# Substitutions in a nanobody designed against a MafI family immunity protein

A tryptophan on a helix, flanked by acidic side chains, is the most distinctive residue of this site on a MafI family immunity protein from Actinomycetes. The target sequence may represent one domain of the protein.

Target: MNHTQYPQYRSRLIELLNDSPITRAKVIQDVRELIVVGEYDLAFDTLCEWIYEDDLPISTAYHARLQELADEMNAVELVQALLEQVKDPK

Starting nanobody: QVQLVESGGGSAQPGGSLRLSCAVSGSTLKLANMGWFRQAPGKQRELVARILRVLDRTNYADSVKGRFTISRDNGWNTVYLQSNSLKPEDSAVYYCNVQYLDDDENSVLDYWGQGTQVTVSS

Computed backbone of the complex, before any changes:
């Protein structure tokens, strides 16, 4: 993907990472490095992959933020798979 | 002990094809993904292709899209890279990689093969 000319993705992806439920330091580091070098599709995929693989709960609001990028990142099916992990706090 | 064994490297003419294989053994850990990276002399190692356990989703470097295809066997014991329309700039040592969940350490375990040389004549 050729999204390096859209620096707004960098800040949006950093915020998504910072607000994510991911706790594995290696994953956080890898996603951050991908964002820094402008590999936004791979960063988004890695973020969603590990939310999925660790079965991490996300809020409806967080999922909506993922959906805002899903089409642009060619990841609609991946983000849809995360719907089963949407759990709002009591 | 986890072992990764690559095969299928070698020499090709421009426009030719090679099929790389990586057999993975010795793990009882939960697999997250498998992939192929490459490193040419004087360059940093770069991602070529990755296949995720989630939805069998594939990722490719822009430089290989449409030419390379990653796949796996049914048991996730072997990952393949079908490399078509090869160019001299595809010459590199190709490494297979697997990532496993490490719940005990709240981390990721990366394992790498020893590498297999691909050389495309100029």
């Amino acid at each position: 993907m050729n999204h390096t000319q859209y620096p707004q993705y960098r800040s949006r992806l950093i915020e998504l990472l910072n607000d994510s439920p991911i706790t594995r330091a290696k994953v956080i580091q890898d996603v951050r490095e991908l964002i820094v070098v402008g590999e936004y599709d791979l960063a988004f995929d890695t973020l969603c992959e590990w939310i999925y693989e660790d079965d991490l709960p996300i809020s409806t609001a967080y999922h909506a933020r993922l959906q805002e990028l899903a089409d642009e990142m060619n990841a609609v099916e991946l983000v849809q798979a995360l719907l089963e992990q949407v759990k709002d706090p009591k | 002990q986890v072992q990764l064994v690559e095969s299928g490297g070698g020499s090709a003419q421009p426009g030719g094809s090679l099929r790389l294989s990586c057999a993975v053994s010795g793990s009882t850990l939960k697999l997250a993904n498998m992939g192929w990276f490459r490193q040419a002399p004087g360059k940093q190692r770069e991602l070529v292709a990755r296949i995720l356990r989630v939805l069998d989703r594939t990722n490719y470097a822009d430089s290989v899209k449409g030419r390379f295809t990653i796949s796996r066997d049914n048991g996730w014991n072997t990952v393949y890279l079908q490399s078509n329309s090869l160019k001299p700039e595809d010459s590199a040592v190709y490494y297979c990689n697997v990532q496993y969940l490490d719940d005990d350490e709240n981390s990721v375990l990366d394992y790498w093969g020893q590498g297999t040389q691909v050389t495309v004549s100029s």

All structures and outcomes are computed rather than measured, with each effect obtained by comparing how predicted interfaces score. Each candidate is built on and compared with the template, the best design so far. Numbering is sequential along each chain and follows no antibody scheme.

## A32N

Binder A32, in CDR1, packs against that tryptophan, target W50. With asparagine here, predicted affinity falls and the model finds no reliable binding arrangement. A polar amide probably makes a poor neighbor for the indole ring.

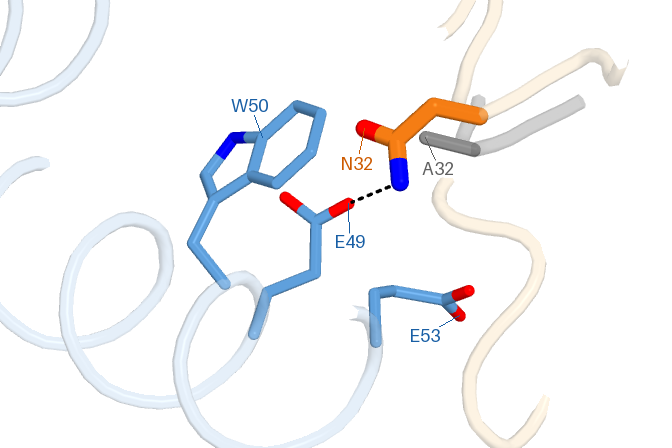
A32N near target E49, W50 and E53, with the old side chain gray, the new one orange and target residues blue. Throughout, dashed lines are the polar contacts of just the one model drawn; the text goes by what most predictions agree on, which may be fewer bonds.

## L52K

In CDR2, binder L52 rests against target E49. Lysine is predicted to be very harmful, leaving the placement of the nanobody uncertain. Although its charge complements the glutamate, it may be too long for this space or too close to binder R50.

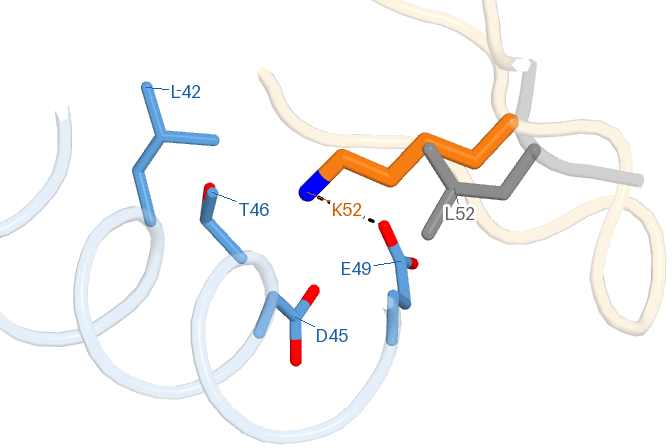
L52K with target L42, D45, T46 and E49.

## N59Y and S107Q

Binder N59 (CDR2) touches target L42 and hydrogen-bonds to D45, while binder S107 (CDR3) bonds through its backbone to target R24. Predicted affinity is essentially unchanged, and the template stays. Y59 and Q107 preserve these interactions. The tyrosine also packs against D45 as binder R57 stops doing so, which may be an even trade.

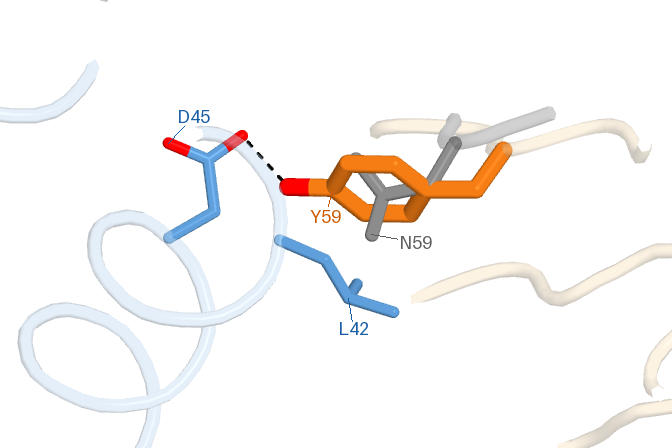
N59Y with target L42 and D45.

## R53L and S107K

Binder R53 (CDR2) only grazes target E53, and S107 has its backbone bond to target R24. The pair brings a large predicted loss, with no dependable model of the complex. Removing a positive charge near E53 or adding one near R24 could be responsible.

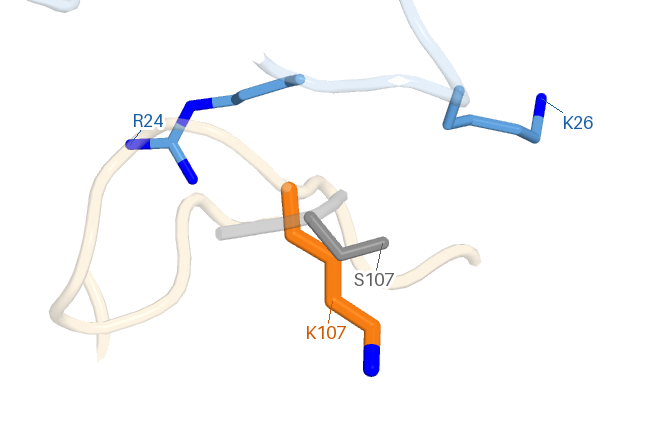
S107K, laid onto the template's pose, with target R24 and K26.

## D102W

The backbone of binder D102, in CDR3, hydrogen-bonds to target R24. Tryptophan is predicted to destabilize the complex severely, and the binding mode becomes uncertain. A backbone bond need not depend on the side chain, so the cause may be an altered loop shape or the loss of negative charge near R24.

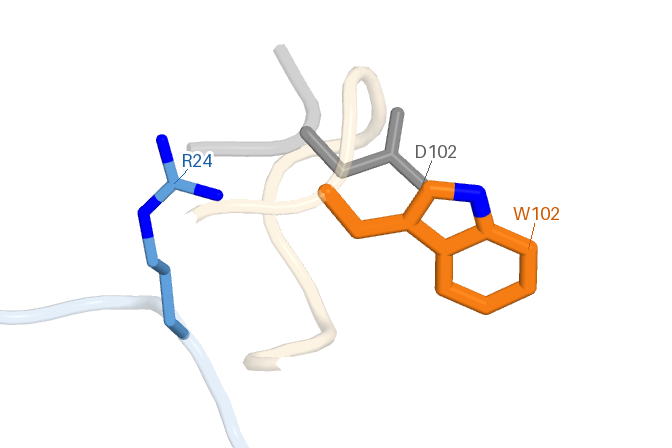
D102W with target R24.

## L55F and D110R

Binder L55 (CDR2) lies against target E77, and binder D110 (CDR3) forms a salt bridge with target K26. This candidate scores far below the template and cannot be placed with confidence. Arginine would repel K26, but the bulkier phenylalanine may also contribute.

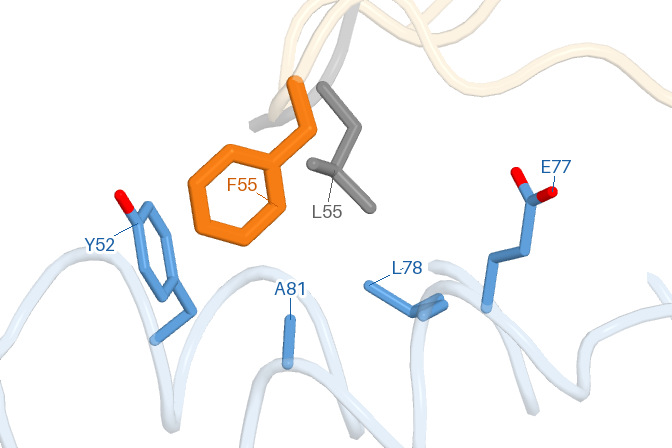
L55F with target Y52, E77, L78 and A81.

## L31K and N33A

In CDR1, binder L31 brushes target E53 and binder N33 hydrogen-bonds to target E49. Predicted affinity falls sharply, and no reliable arrangement emerges. Alanine cannot make the side-chain bond, though its effect cannot be separated from that of the lysine.

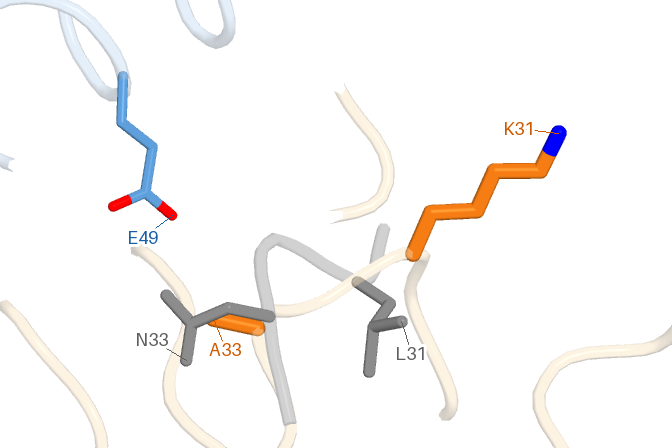
N33A and L31K, laid onto the template's pose, with target E49.

## L101R and N106D

In CDR3, binder L101 packs against target R24 and W50, and binder N106 hydrogen-bonds to the side chain and backbone of target T23. Together the substitutions give a large predicted gain and are carried forward.

R101 stays against W50, bonds to the backbone of target E53 and forms a salt bridge with target D54, despite the like charge of R24 nearby. D106 keeps the bond to the T23 side chain. Arginine plausibly suits an aromatic ring bordered by acids, and aspartate the basic surroundings of R24, but neither can be credited alone.

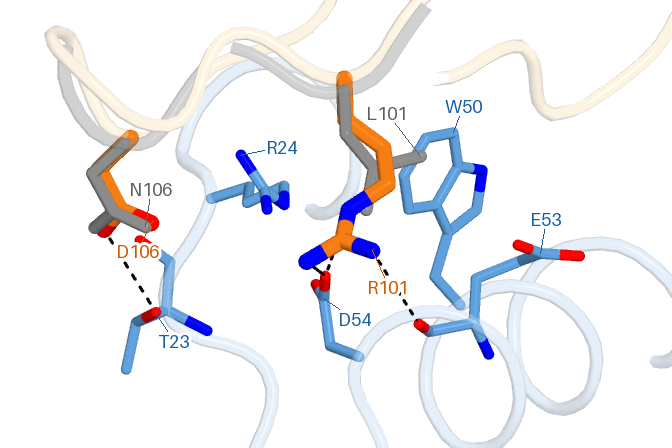
L101R and N106D with target T23, R24, W50, E53 and D54.

## R57A

Binder R57, in CDR2, packs against target D45, A75 and L78, forms a salt bridge with D45 and hydrogen-bonds to the backbone of N74. Alanine is predicted to be harmful. It makes no consistent contact, presumably because it lacks both the reach and the charge.

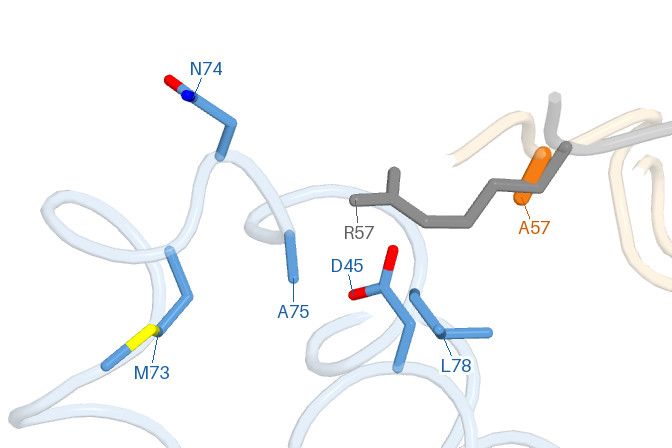
R57A with target D45, M73, N74, A75 and L78.

## L52N

Binder L52, which packs against target E49, becomes asparagine. Predicted affinity rises, and this candidate becomes the template.

N52 keeps the packing and adds a hydrogen bond to E49. Unlike lysine, it offers a neutral donor of about leucine's size, which probably explains the difference. Elsewhere, binder L55 reaches target L78 and binder R101 forms a salt bridge with target E53. Binder N33, L47 and V54 lose their contacts with target E49, L42 and L78, respectively.

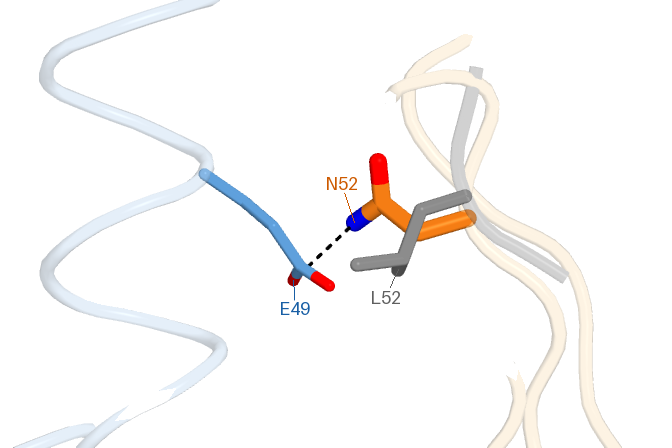
L52N with target E49.

## R57Y and N59V

Binder R57 spans target D45, N74, A75 and L78, while binder N59 touches target L42 and bonds to D45. The candidate scores far below the template, and its position on the target is unresolved. Losing the salt bridge and the neighboring hydrogen bond together may leave D45 poorly satisfied.

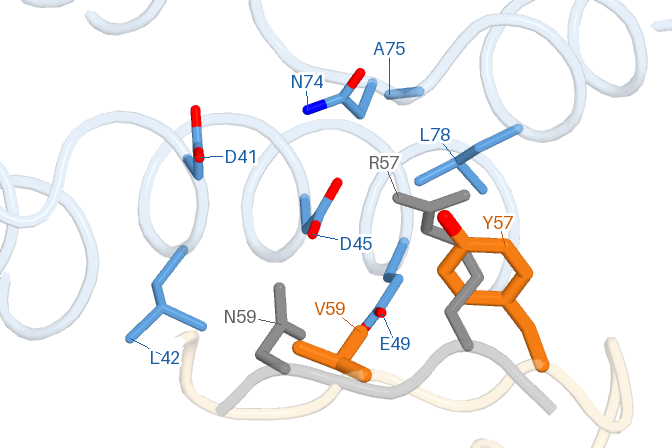
R57Y and N59V with target D41, L42, D45, E49, N74, A75 and L78.

## L55Y and R101L

Binder L55 packs against target E77 and L78. Binder R101 lies against target W50 and pairs with E53 and D54. These substitutions are predicted to be very harmful and yield no trustworthy arrangement. Restoring leucine removes the salt bridges, and tyrosine may crowd the helix, so either could be the cause.

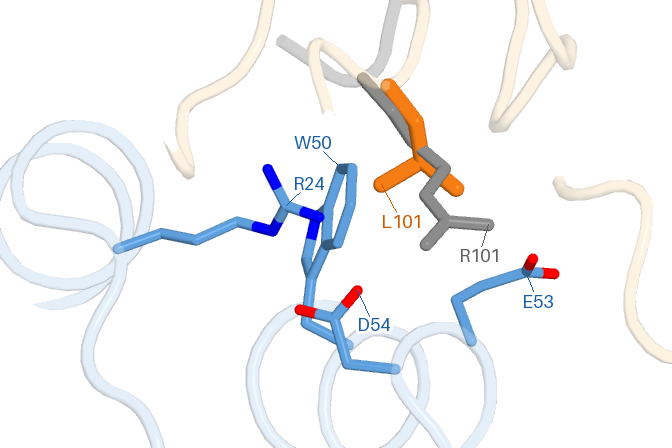
R101L with target R24, W50, E53 and D54.

## A32V

Binder A32, against target W50, is replaced by valine. The substitution is predicted to stabilize the complex and enters the template.

V32 packs against both W50 and target E53. New contacts also appear as binder K30 meets target E53, binder R50 pairs with target D45, and binder R101 packs against target R24. Given the result with asparagine, a little extra nonpolar volume seems to be what suits this position.

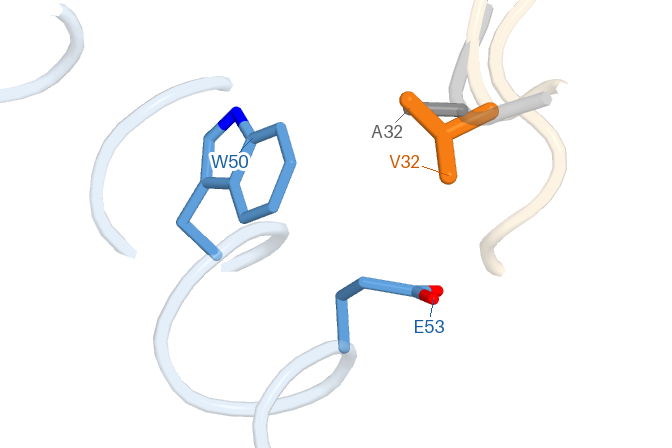
A32V with target W50 and E53.

## R57L

Leucine replaces binder R57, which pairs with target D45, bonds to N74 and packs against A75 and L78. Predicted affinity falls steeply. L57 only skims target E49 and L78, and binder K30 loses target E53. A nonpolar side chain apparently cannot stand in for the arginine's polar interactions.

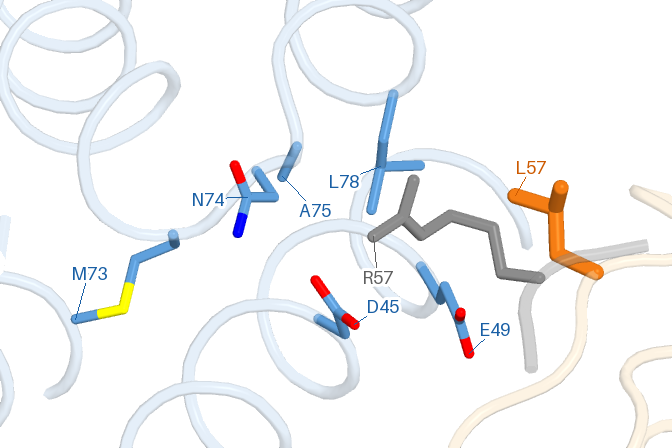
R57L with target D45, E49, M73, N74, A75 and L78.

## D103Y

Binder D103, in CDR3, forms a salt bridge with target R24 but sits near the like charge of target D54. Tyrosine produces a large predicted loss. It finds no lasting contact, and the bonds from binder D106 to target T23 and from binder R50 to target D45 disappear. Attraction to R24 probably outweighs any repulsion from D54.

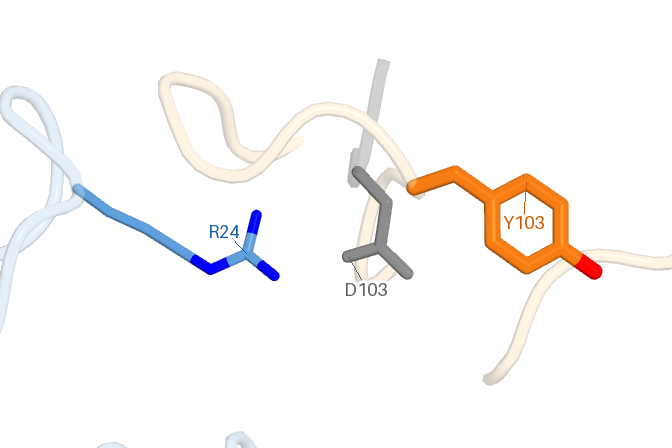
D103Y with target R24.

## R50W

Binder R50, in CDR2, packs against target L42 and forms salt bridges with D45 and E49. Tryptophan is predicted to destabilize the complex greatly. It retains the L42 contact but cannot pair with the acids, the likely source of the loss. Binder R101 and D106 also stop packing against target R24.

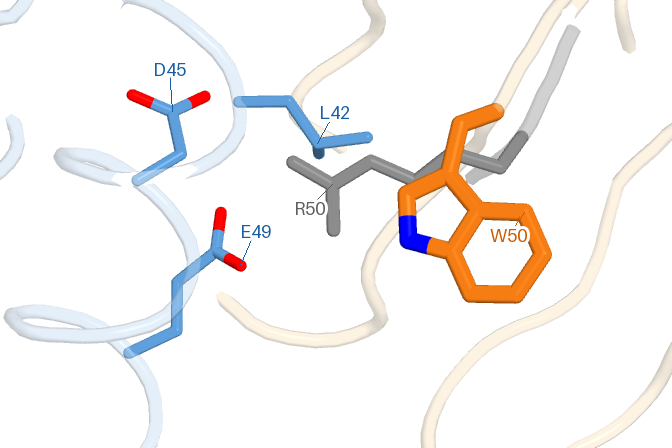
R50W with target L42, D45 and E49.

## R57H

Histidine replaces binder R57, the partner of target D45, N74, A75 and L78. This candidate scores far below the template. H57 preserves the packing and hydrogen-bonds to D45, but lacks the salt bridge and the bond to N74, and binder R50 also loses its salt bridge with D45. As with alanine and leucine, arginine's charge and reach appear to be what is missing. The contacts do not explain why alanine, on an earlier template, costs less.

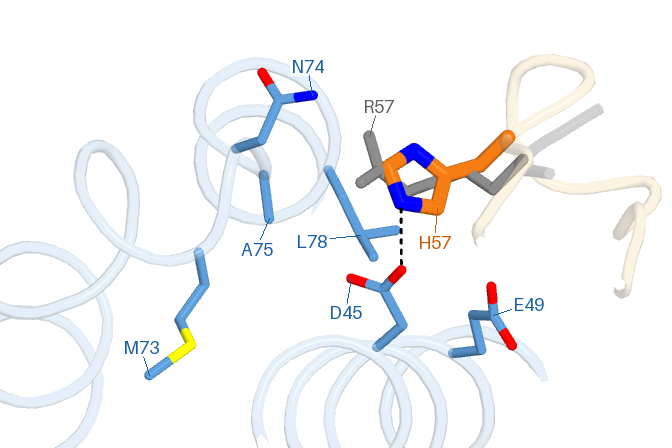
R57H with target D45, E49, M73, N74, A75 and L78.

## L55I

Binder L55, against target E77 and L78, becomes its isomer isoleucine. Predicted affinity drops sharply. I55 keeps L78 but trades E77 for target E49 and Y52, while binder K30 loses its salt bridge with target E53. Branching nearer the backbone may shift the loop, though the contacts hardly account for so large an effect.

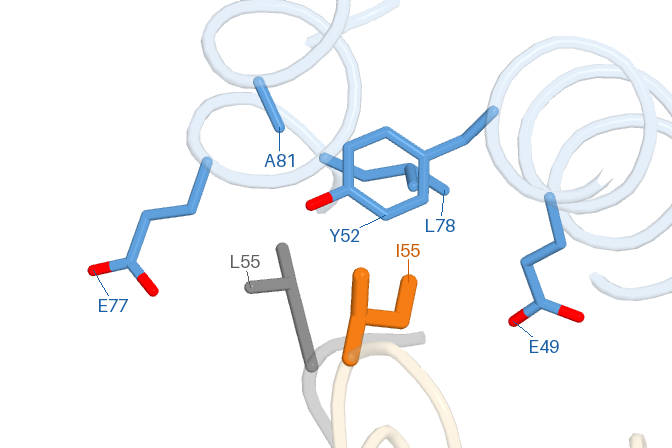
L55I with target E49, Y52, E77, L78 and A81.

## R50H

Binder R50, which touches target L42 and pairs with D45 and E49, becomes histidine. The result is a predicted loss. H50 makes only glancing contact with L42 and no salt bridges. Like tryptophan, this largely uncharged ring seems unable to replace arginine.

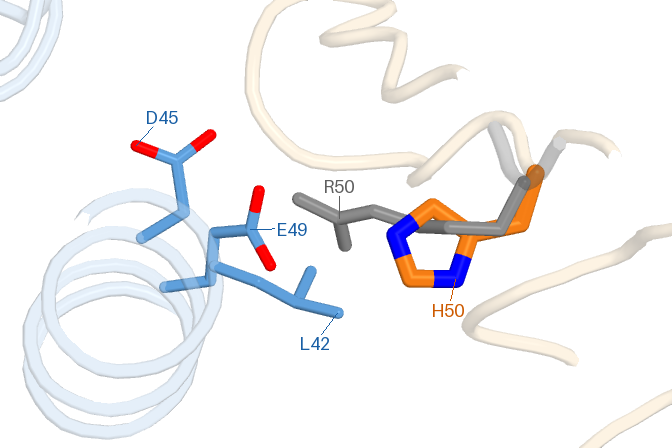
R50H with target L42, D45 and E49.

## The final design

The best design carries A32V, L52N, L101R and N106D. It scores far above the starting nanobody, and its interface is predicted with confidence.

Final sequence: QVQLVESGGGSAQPGGSLRLSCAVSGSTLKLVNMGWFRQAPGKQRELVARINRVLDRTNYADSVKGRFTISRDNGWNTVYLQSNSLKPEDSAVYYCNVQYRDDDEDSVLDYWGQGTQVTVSS

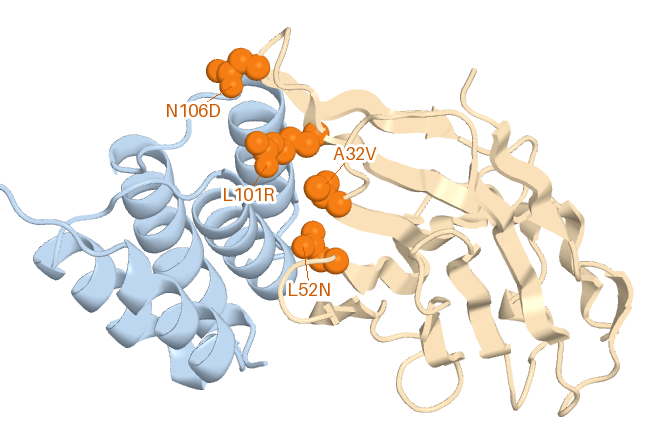
The final complex, with the target pale blue, the binder pale orange and side chains that differ from the start as orange spheres.

## What the predictions favor

Along the target's acidic stretch, the predictions favor long, positive side chains: binder R50 against D45 and E49, and binder R57 against D45 and the backbone of N74. Binder position 52 does best with a compact, neutral hydrogen-bond donor for target E49, and position 55 with leucine against target E77 and L78.

At target W50, the preferred partners are a small nonpolar residue, binder V32, and binder R101, which also reaches target E53 and D54. The target's basic patch is matched by acids, with binder D103 and D106 at R24 and D110 at K26. Of these, only D103 is tested alone, and the support for R101 and D106 is joint. Binder positions 59 and 107 appear more tolerant, accepting tyrosine and glutamine together.

The predictions argue against replacing binder R50 or R57 with uncharged residues, and against aromatic rings in place of D102 or D103. They also disfavor asparagine at binder position 32, isoleucine at 55 and lysine at 52, where a complementary charge alone is not enough.